The target is a bacterial YbhB/YbcL family Raf kinase inhibitor-like protein.

Target sequence: MLVVAAQGLLIGALARADSDFRLTSPAFNPGAPIPTNFSCTAGDHSPALAWSGAPAGTKSFALIVEDPDAPMGTFVHWVVFNLPAGASGIATDAPKTPRLADGATQGSNGMGAIGYKGPCPPPGKTHHYHFELFALDTTLEVPPAVDAASLRAAMQNHVKASAELVGTFER

Starting binder sequence: MARFSRRVRRYARKLLDILKELRRVAKTRGNREVYKELLEEFDRNFKKLKDELKKDDDVSEDDKKKLLKILRRAGYELIEKF

Predicted complex (target, then binder):
């Protein structure tokens, strides 16, 4: 009886530790509007991101930003992978290049271009932009310009934890 | 390129016609209601195109993805310009 209770408590503690993986942005609060500076109306500058609480054994991070509210199906706004295990964020206005200064690689967005594409919803409807961060147990050997679907396939069975930040935009 | 079915080609032509009209309305900038109706019509026909492509076993998955990608990107380019 005591041994079973101790095992249950230990399992519960590990689950809580995994839920401590958090993604934030200094540019907007969760559920709040993404400032227009980071949208298609002001030059598609990426917002800064910050995270903490990655599980032990994390070897890299991947980021996928998507709008499931887009007409014609989910639109992919940003794909980043092989962010270093020691990384705790991405600075504002990441360059639109296949490689970032920290060694991370960028994939293709929904327009087929490298890097961040800002919110650009049709006028009159609020869309939700999901910034999804994955802590991985490996680095990934995929080419630059990989699309989100191929990146998700490459991550399969390597995801230790995920964290999500949702922002909104309407124009 | 692979030969798409008659239904797929009909929806693709319809989408191209709507893109032409969206381009015209975007140029005028004045009629948000017509723009909204055209975009909703585009979205409906795009979904029907996707459904017809799922039924087409004679076309590769790569060619299906390429067609949808081209049309989706064309639609998003016009959304951005509005």
């Amino acid at each position: 009886m005591l041994v079973v209770a101790a095992q249950g408590l230990l399992i519960g503690a590990l689950a809580r530790a995994d839920s401590d993986f958090r993604l934030t942005s200094p540019a907007f609060n969760p559920g709040a509007p993404i400032p227009t500076n980071f949208s298609c109306t002001a030059g598609d500058h990426s917002p800064a991101l910050a995270w903490s609480g990655a599980p032990a054994g994390t070897k890299s991070f991947a980021l996928i930003v998507e709008d499931p509210d887009a007409p014609m199906g989910t639109f992919v706004h940003w794909v980043v992978f092989n962010l270093p295990a020691g990384a705790s964020g991405i600075a504002t206005d990441a360059p639109k290049t296949p490689r970032l200064a920290d060694g991370a690689t960028q994939g293709s967005n929904g327009m087929g271009a490298i890097g961040y594409k800002g919110p650009c919803p049709p006028p009159g409807k609020t869309h939700h932009y999901h910034f999804e961060l994955f802590a991985l147990d490996t680095t990934l050997e995929v080419p630059p310009a990989v699309d989100a679907a191929s990146l998700r396939a490459a991550m399969q069975n390597h995801v230790k934890a995920s964290a999500e930040l949702v922002g909104t935009f309407e124009r | 390129m692979a030969r798409f079915s008659r239904r797929v080609r009909r929806y693709a032509r319809k989408l191209l016609d709507i893109l032409k009209e969206l381009r015209r309305v975007a140029k005028t900038r004045g009629n948000r209601e017509v723009y909204k109706e055209l975009l909703e019509e585009f979205d409906r026909n795009f979904k029907k195109l996707k459904d017809e492509l799922k039924k087409d076993d004679d076309v590769s998955e790569d060619d299906k993805k390429k067609l949808l990608k081209i049309l989706r990107r064309a639609g998003y380019e016009l959304i951005e310009k509005f």

Every structure and every effect on binding described here comes from computation, not experiment.

## Mutant 1

Binder Arg32 rests against target Pro123, and binder Arg72 against target Met72. If R32S+R72I goes into the binder, is the complex more or less stable?

Less stable, the prediction says. Ser32 has no steady contact, Ile72 only grazes target Met72, and hydrogen bonds to the backbone of target Gly73 and Gly110 disappear. The shorter side chains probably lack reach, so the starting design remains the baseline.

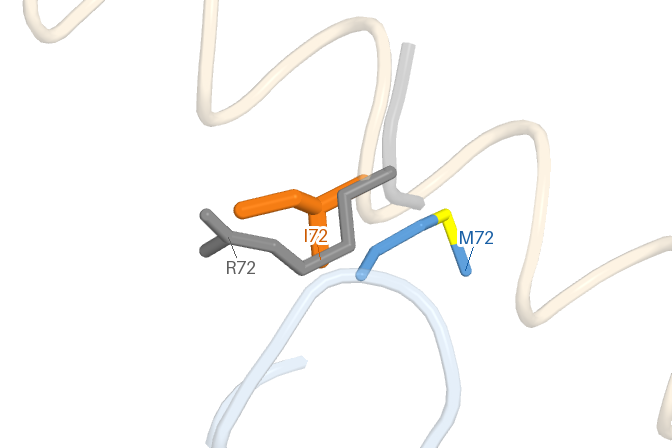
R72I beside target Met72, with the old side chain gray, the new one orange and target residues blue. These views use one predicted model apiece and draw its polar contacts as dashes; the text goes by what most predictions agree on, which may be fewer bonds.

## Mutant 2

Binder Phe46 and Arg72 touch target Met72, Glu77 touches target Met111, and Ile79 meets target Pro122 and, through its backbone, Arg171. Where does F46L+R72H+E77G+I79V belong: stronger binder, weaker binder or no change?

Much weaker, as modelled, with no reliable bound structure. Every edit shrinks a contacting side chain, and glycine may also loosen the helix, but no single edit can be blamed.

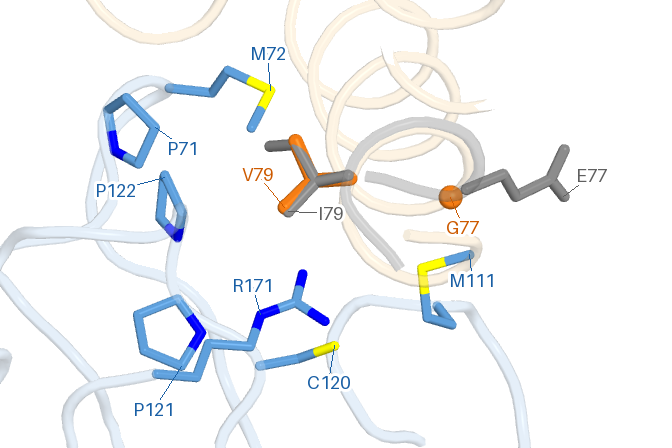
I79V and E77G with target Met111, Pro122, Arg171 and nearby residues.

## Mutant 3

Phe42 and Phe46, on the binder's second helix, both lie against target Met72. Is F42W+F46R bad news for binding?

Yes, very bad news in the prediction, which cannot place the binder with confidence. Tryptophan may crowd the methionine, and arginine may bring charge where a nonpolar surface fits better.

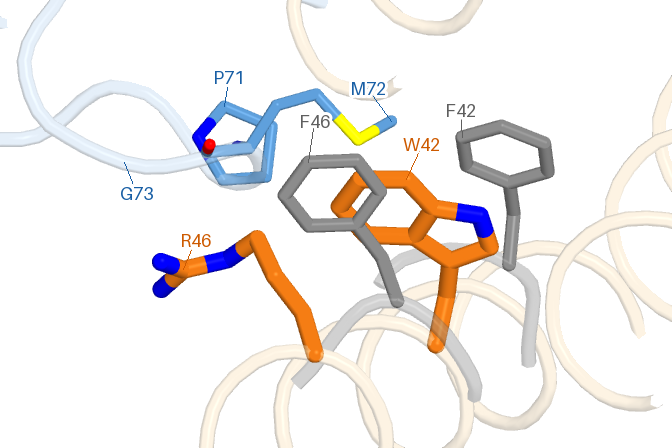
F46R and F42W near target Pro71, Met72 and Gly73.

## Mutant 4

Binder Arg32 touches target Pro123, while Phe42 and Phe46 touch target Met72. Binder Arg73 lies against target Met111 and hydrogen-bonds to the Gly110 backbone. With R32K+F42Y+F46Y+R73E, is binding tightened or loosened?

Seemingly neither, by the computation, so the baseline stands. Both tyrosines keep the methionine contact, presumably because the ring survives. Lys32 only brushes the proline, and Glu73 keeps target Met111 without the hydrogen bond, suggesting that this bond is dispensable.

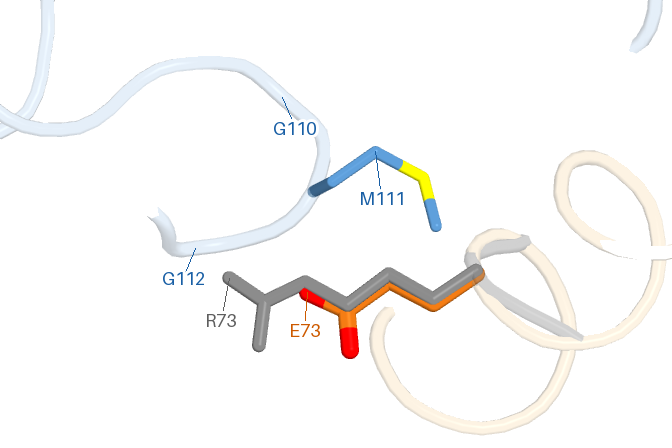
R73E beside target Gly110, Met111 and Gly112.

## Mutant 5

Binder Phe46 contacts target Met72, and Ile79, on the third helix, contacts target Pro122 and Arg171. Would F46Y+I79S make the complex more or less stable?

Far less stable, by prediction, and no dependable structure emerges. Since mutant 4 tolerates F46Y, suspicion falls on I79S: a small polar serine is probably a poor partner for the proline ring.

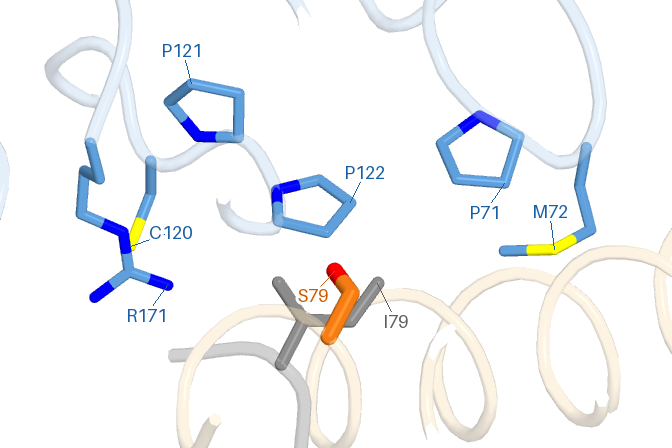
I79S with target Pro71, Pro122, Arg171 and nearby residues.

## Mutant 6

Binder Arg32 and Leu39 rest on target Pro123 and Pro122, respectively. Does R32S+L39R give a stronger binder, a weaker one or no change?

A much weaker one is predicted, with no trustworthy binding position. Mutant 1 keeps a bound structure despite R32S, so the likelier problem is a charge replacing leucine against the nonpolar proline.

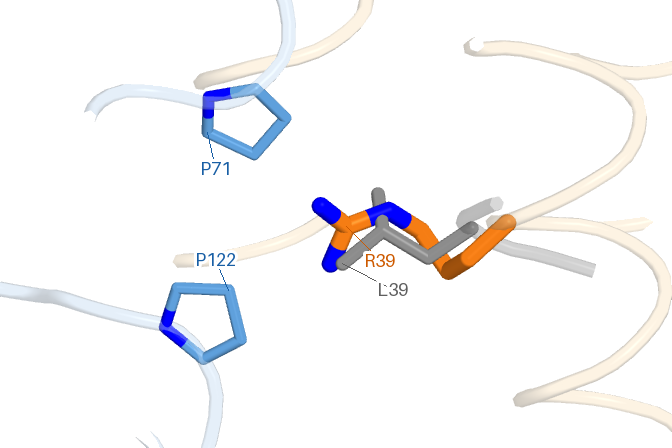
L39R near target Pro71 and Pro122.

## Mutant 7

Binder Arg72 touches target Met72, and binder Glu77 touches target Met111. Might R72W+E77D be bad news for binding?

Yes, the computed loss is severe, and the binder's placement becomes uncertain. A rigid tryptophan may not fit where a flexible arginine does, and aspartate offers less carbon chain to the methionine. Either could be responsible.

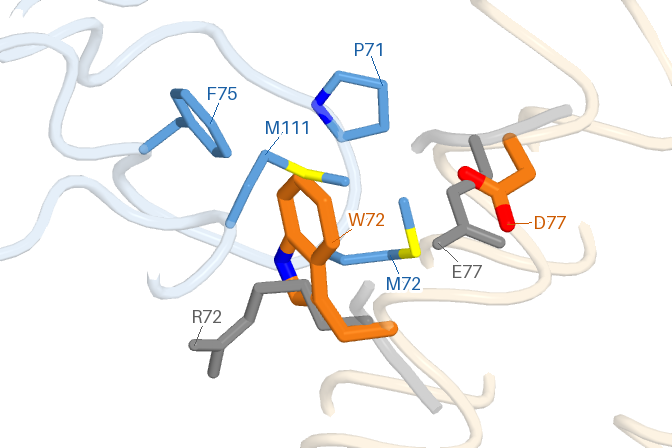
R72W and E77D among target Pro71, Met72, Phe75 and Met111.

## Mutant 8

Binder Phe42 lies on target Met72. Binder Glu80 forms a salt bridge with target Lys117 and touches Cys120, though it also sits near the like-charged Asp44. Does F42W+E80A tighten or loosen binding?

It loosens predicted binding greatly, leaving no convincing complex. Alanine cannot form the salt bridge, but F42W also appears in mutant 3, so its bulk is an equally plausible cause.

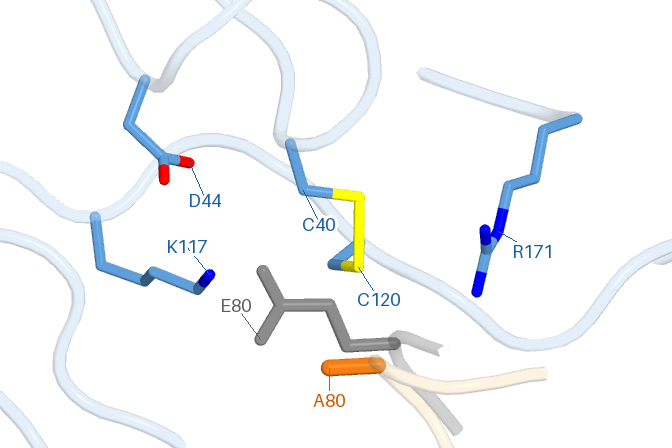
E80A with target Asp44, Lys117, Cys120 and nearby residues.

## Mutant 9

Binder Phe42 and Phe46 touch target Met72, and Glu77 touches target Met111. Binder Tyr76 contacts target Ala70, Pro71, Met72, Phe75 and Met111, and hydrogen-bonds to the backbone of Pro71 and Gly73. With F42Y+F46Y+Y76H+E77K, is the complex more or less stable?

More stable, as modelled, and this becomes the baseline. The new tyrosines stay on target Met72. His76 keeps the Pro71 hydrogen bond and touches Met72 and Phe75, Lys77 skims target Met111, and binder Ile79 gains target Pro71. Mutant 4 carries the same tyrosines without benefit, which points toward His76 or Lys77, though the contacts do not explain the gain.

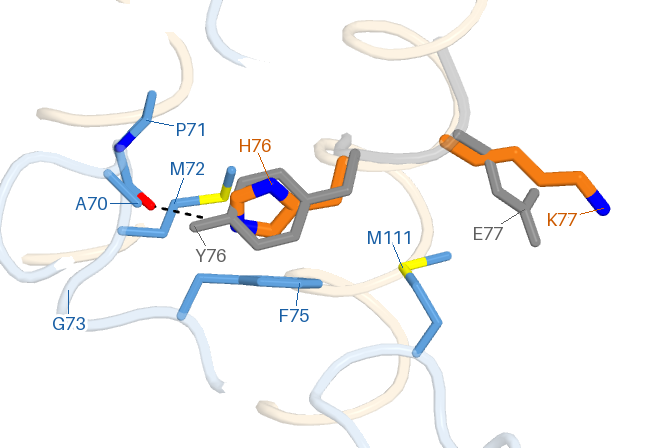
Y76H and E77K with target Pro71, Met72, Phe75, Met111 and nearby residues.

## Mutant 10

In this baseline, binder Arg72 touches target Met72 and hydrogen-bonds to the backbone from Met72 to Thr74. Binder Arg73 meets target Gly110 and Met111. Which bin takes R72K+R73I: stronger, weaker or unchanged?

Stronger, in the prediction, and both edits join the baseline. Lys72 still touches target Met72 and bonds to the backbone there and at Thr74. Ile73 gives up the Gly110 bond but stays on target Met111. A nonpolar side chain may suit that methionine better, although the edits are not tested separately.

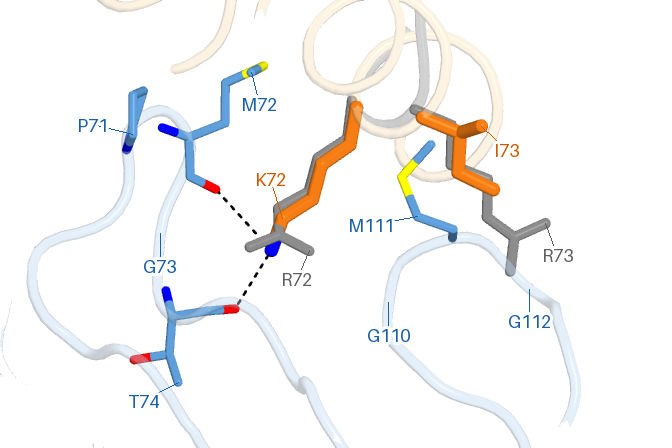
R72K and R73I near target Met72, Thr74, Gly110 and Met111.

## Mutant 11

Binder Gly75 is only just in contact with target Met72, while Ile79 meets target Pro71, Pro122 and Arg171. Is G75Q+I79Y bad news for binding?

Yes, predicted binding falls sharply, with no credible bound arrangement. Both edits add bulk, perhaps where the helix lies too close to the target to allow it.

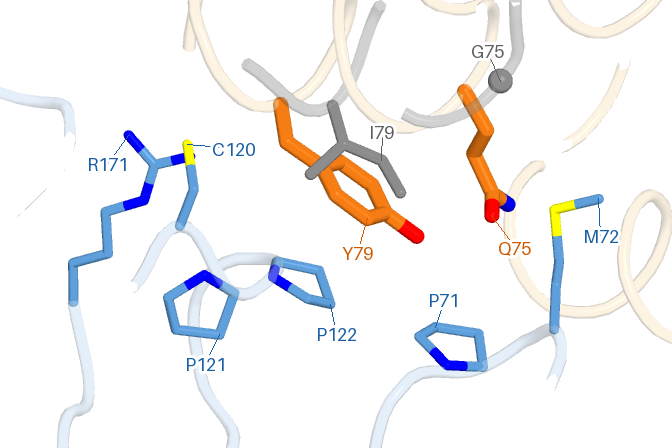
I79Y and G75Q among target Pro71, Met72, Pro122 and nearby residues.

## Mutant 12

Binder Tyr35 has no lasting target contact, and Lys36 just brushes target Pro123. Is binding tightened or loosened by Y35F+K36N?

Tightened, by the look of the prediction, and both edits carry forward. Phe35 still has no steady contact, but Asn36 hydrogen-bonds to the target Pro123 backbone. Binder His76 gains packing against target Pro71 and loses Met111, Glu80 gains target Cys40, and Ile79 loses target Pro71. The short amide plausibly anchors the loop, though Phe35 could help indirectly.

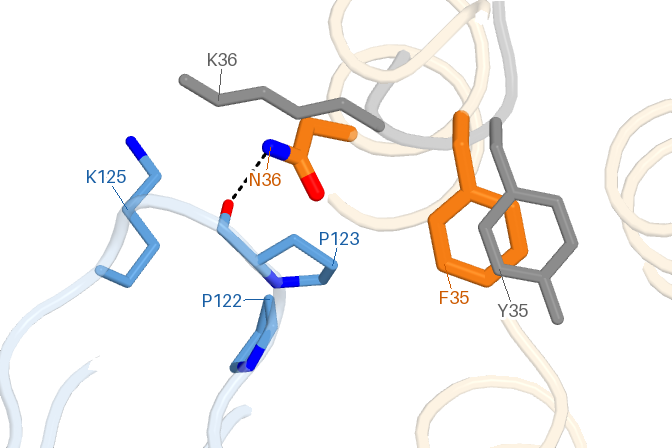
K36N and Y35F near target Pro122, Pro123 and Lys125.

## Mutant 13

Binder Arg32 leans on target Pro123, and Tyr42 on target Met72. If R32M+Y42L goes in, is the complex more or less stable?

About equally stable, as computed, so the baseline stays. Both new residues keep their partners. Binder Ile79 regains target Pro71, while His76 loses its packing there and at target Met72. Nonpolar contact seems sufficient at both edited positions.

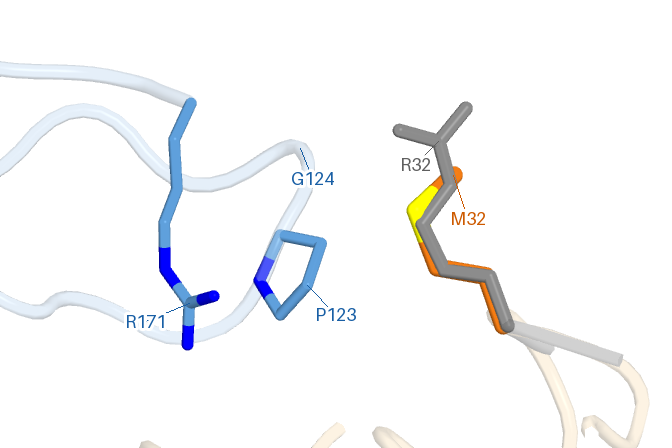
R32M beside target Pro123, Gly124 and Arg171.

## Mutant 14

Binder Glu40 grazes target Lys125, Tyr46 touches target Met72, and Ile79 meets target Pro122 and Arg171. Binder Glu80 pairs with target Lys117 and touches Cys40 and Cys120. Is E40Q+Y46F+I79H+E80D stronger, weaker or unchanged?

Far weaker, by prediction, without a well-defined complex. Phe46 serves in the starting design, so it is an unlikely cause. A polar histidine against the proline is more suspect, but the edits are not separated.

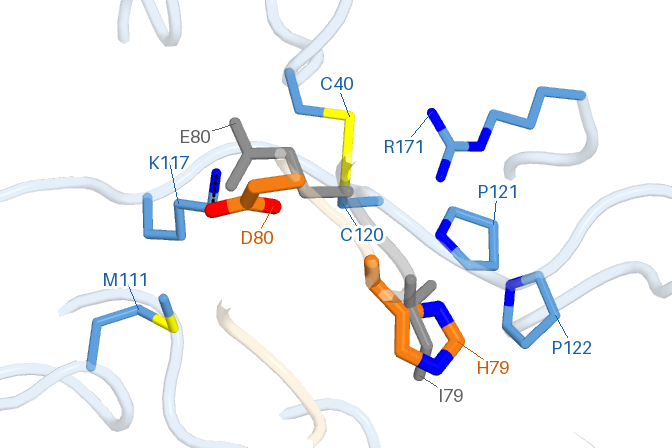
E80D and I79H with target Lys117, Cys120, Pro122 and nearby residues.

## Mutant 15

Binder Leu71 makes glancing contact with target Met72, and Glu80 holds the salt bridge to target Lys117. Would L71K+E80Q be bad news for binding?

Yes, the modelled loss is large. Lys71 has no steady contact, and Gln80 touches target Met111, Lys117 and Cys120 without a salt bridge. The lost charge pairing probably matters, although replacing leucine could also disturb the binder's own core.

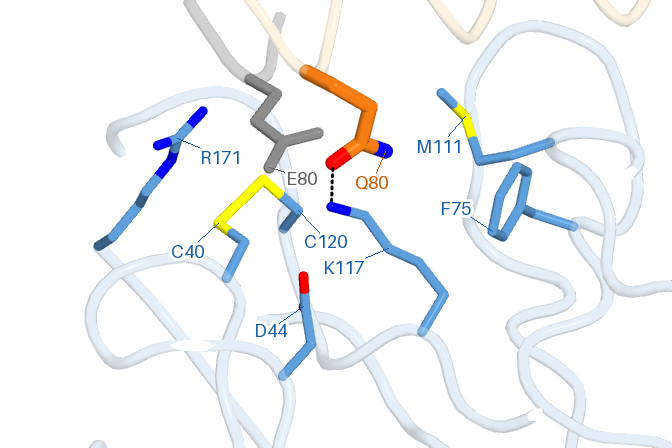
E80Q with target Met111, Lys117, Cys120 and nearby residues.

## Mutant 16

Binder Glu80 pairs with target Lys117, touches Cys40 and Cys120, and lies near Asp44. The binder's terminal Phe82 rests on target Pro123. With E80D+F82M, is binding tightened or loosened?

Seemingly neither, in the prediction, and the baseline is kept. Asp80 retains the salt bridge and Cys120, but no longer touches Cys40 or lies close to Asp44. Met82 stays on the proline, and binder His76 regains target Met111. Charge appears more important than length at position 80, which further implicates I79H in mutant 14.

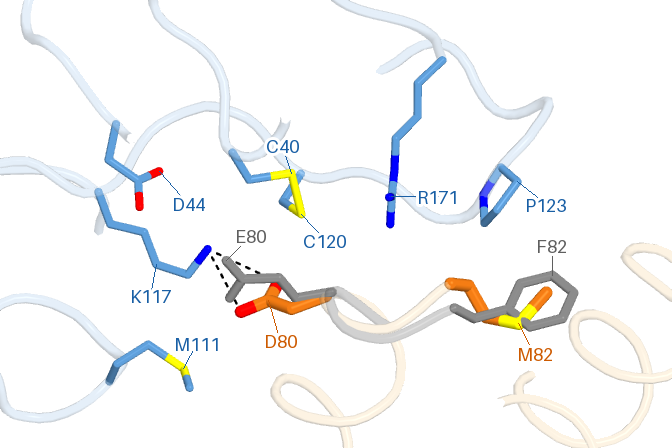
E80D and F82M with target Lys117, Cys120, Pro123 and nearby residues.

## What the predictions favor

The best design is mutant 12, which carries Y35F+K36N+F42Y+F46Y+R72K+R73I+Y76H+E77K. It has a confidently modelled interface and is predicted to bind far better than the start.

Final binder sequence: MARFSRRVRRYARKLLDILKELRRVAKTRGNREVFNELLEEYDRNYKKLKDELKKDDDVSEDDKKKLLKILKIAGHKLIEKF

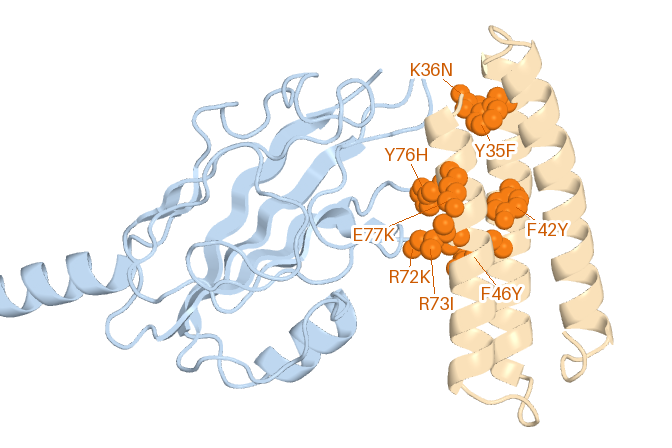
The whole final complex, with the target pale blue, the binder pale orange and side chains that differ from the start as orange spheres.

Around target Pro71 and Met72, the predictions favor tyrosine or phenylalanine at binder positions 42 and 46, with leucine also tolerated at 42. Binder Asp43, Lys72 and His76 supply hydrogen bonds to that loop's backbone, while Ile73 and Lys77 cover target Met111.

Against target Pro122, they favor the nonpolar binder residues Leu39 and Ile79. At target Pro123, binder Asn36 bonds to the backbone, and positions 32 and 82 accept long or nonpolar side chains. Binder position 80 appears to need an acid facing target Lys117.

Most of the cautions come from combined edits, so they remain inferences. The predictions argue against replacing binder Ile79, removing the charge at 80, putting arginine at 39 or 46, adding bulk at 75, and using tryptophan at 42 or 72.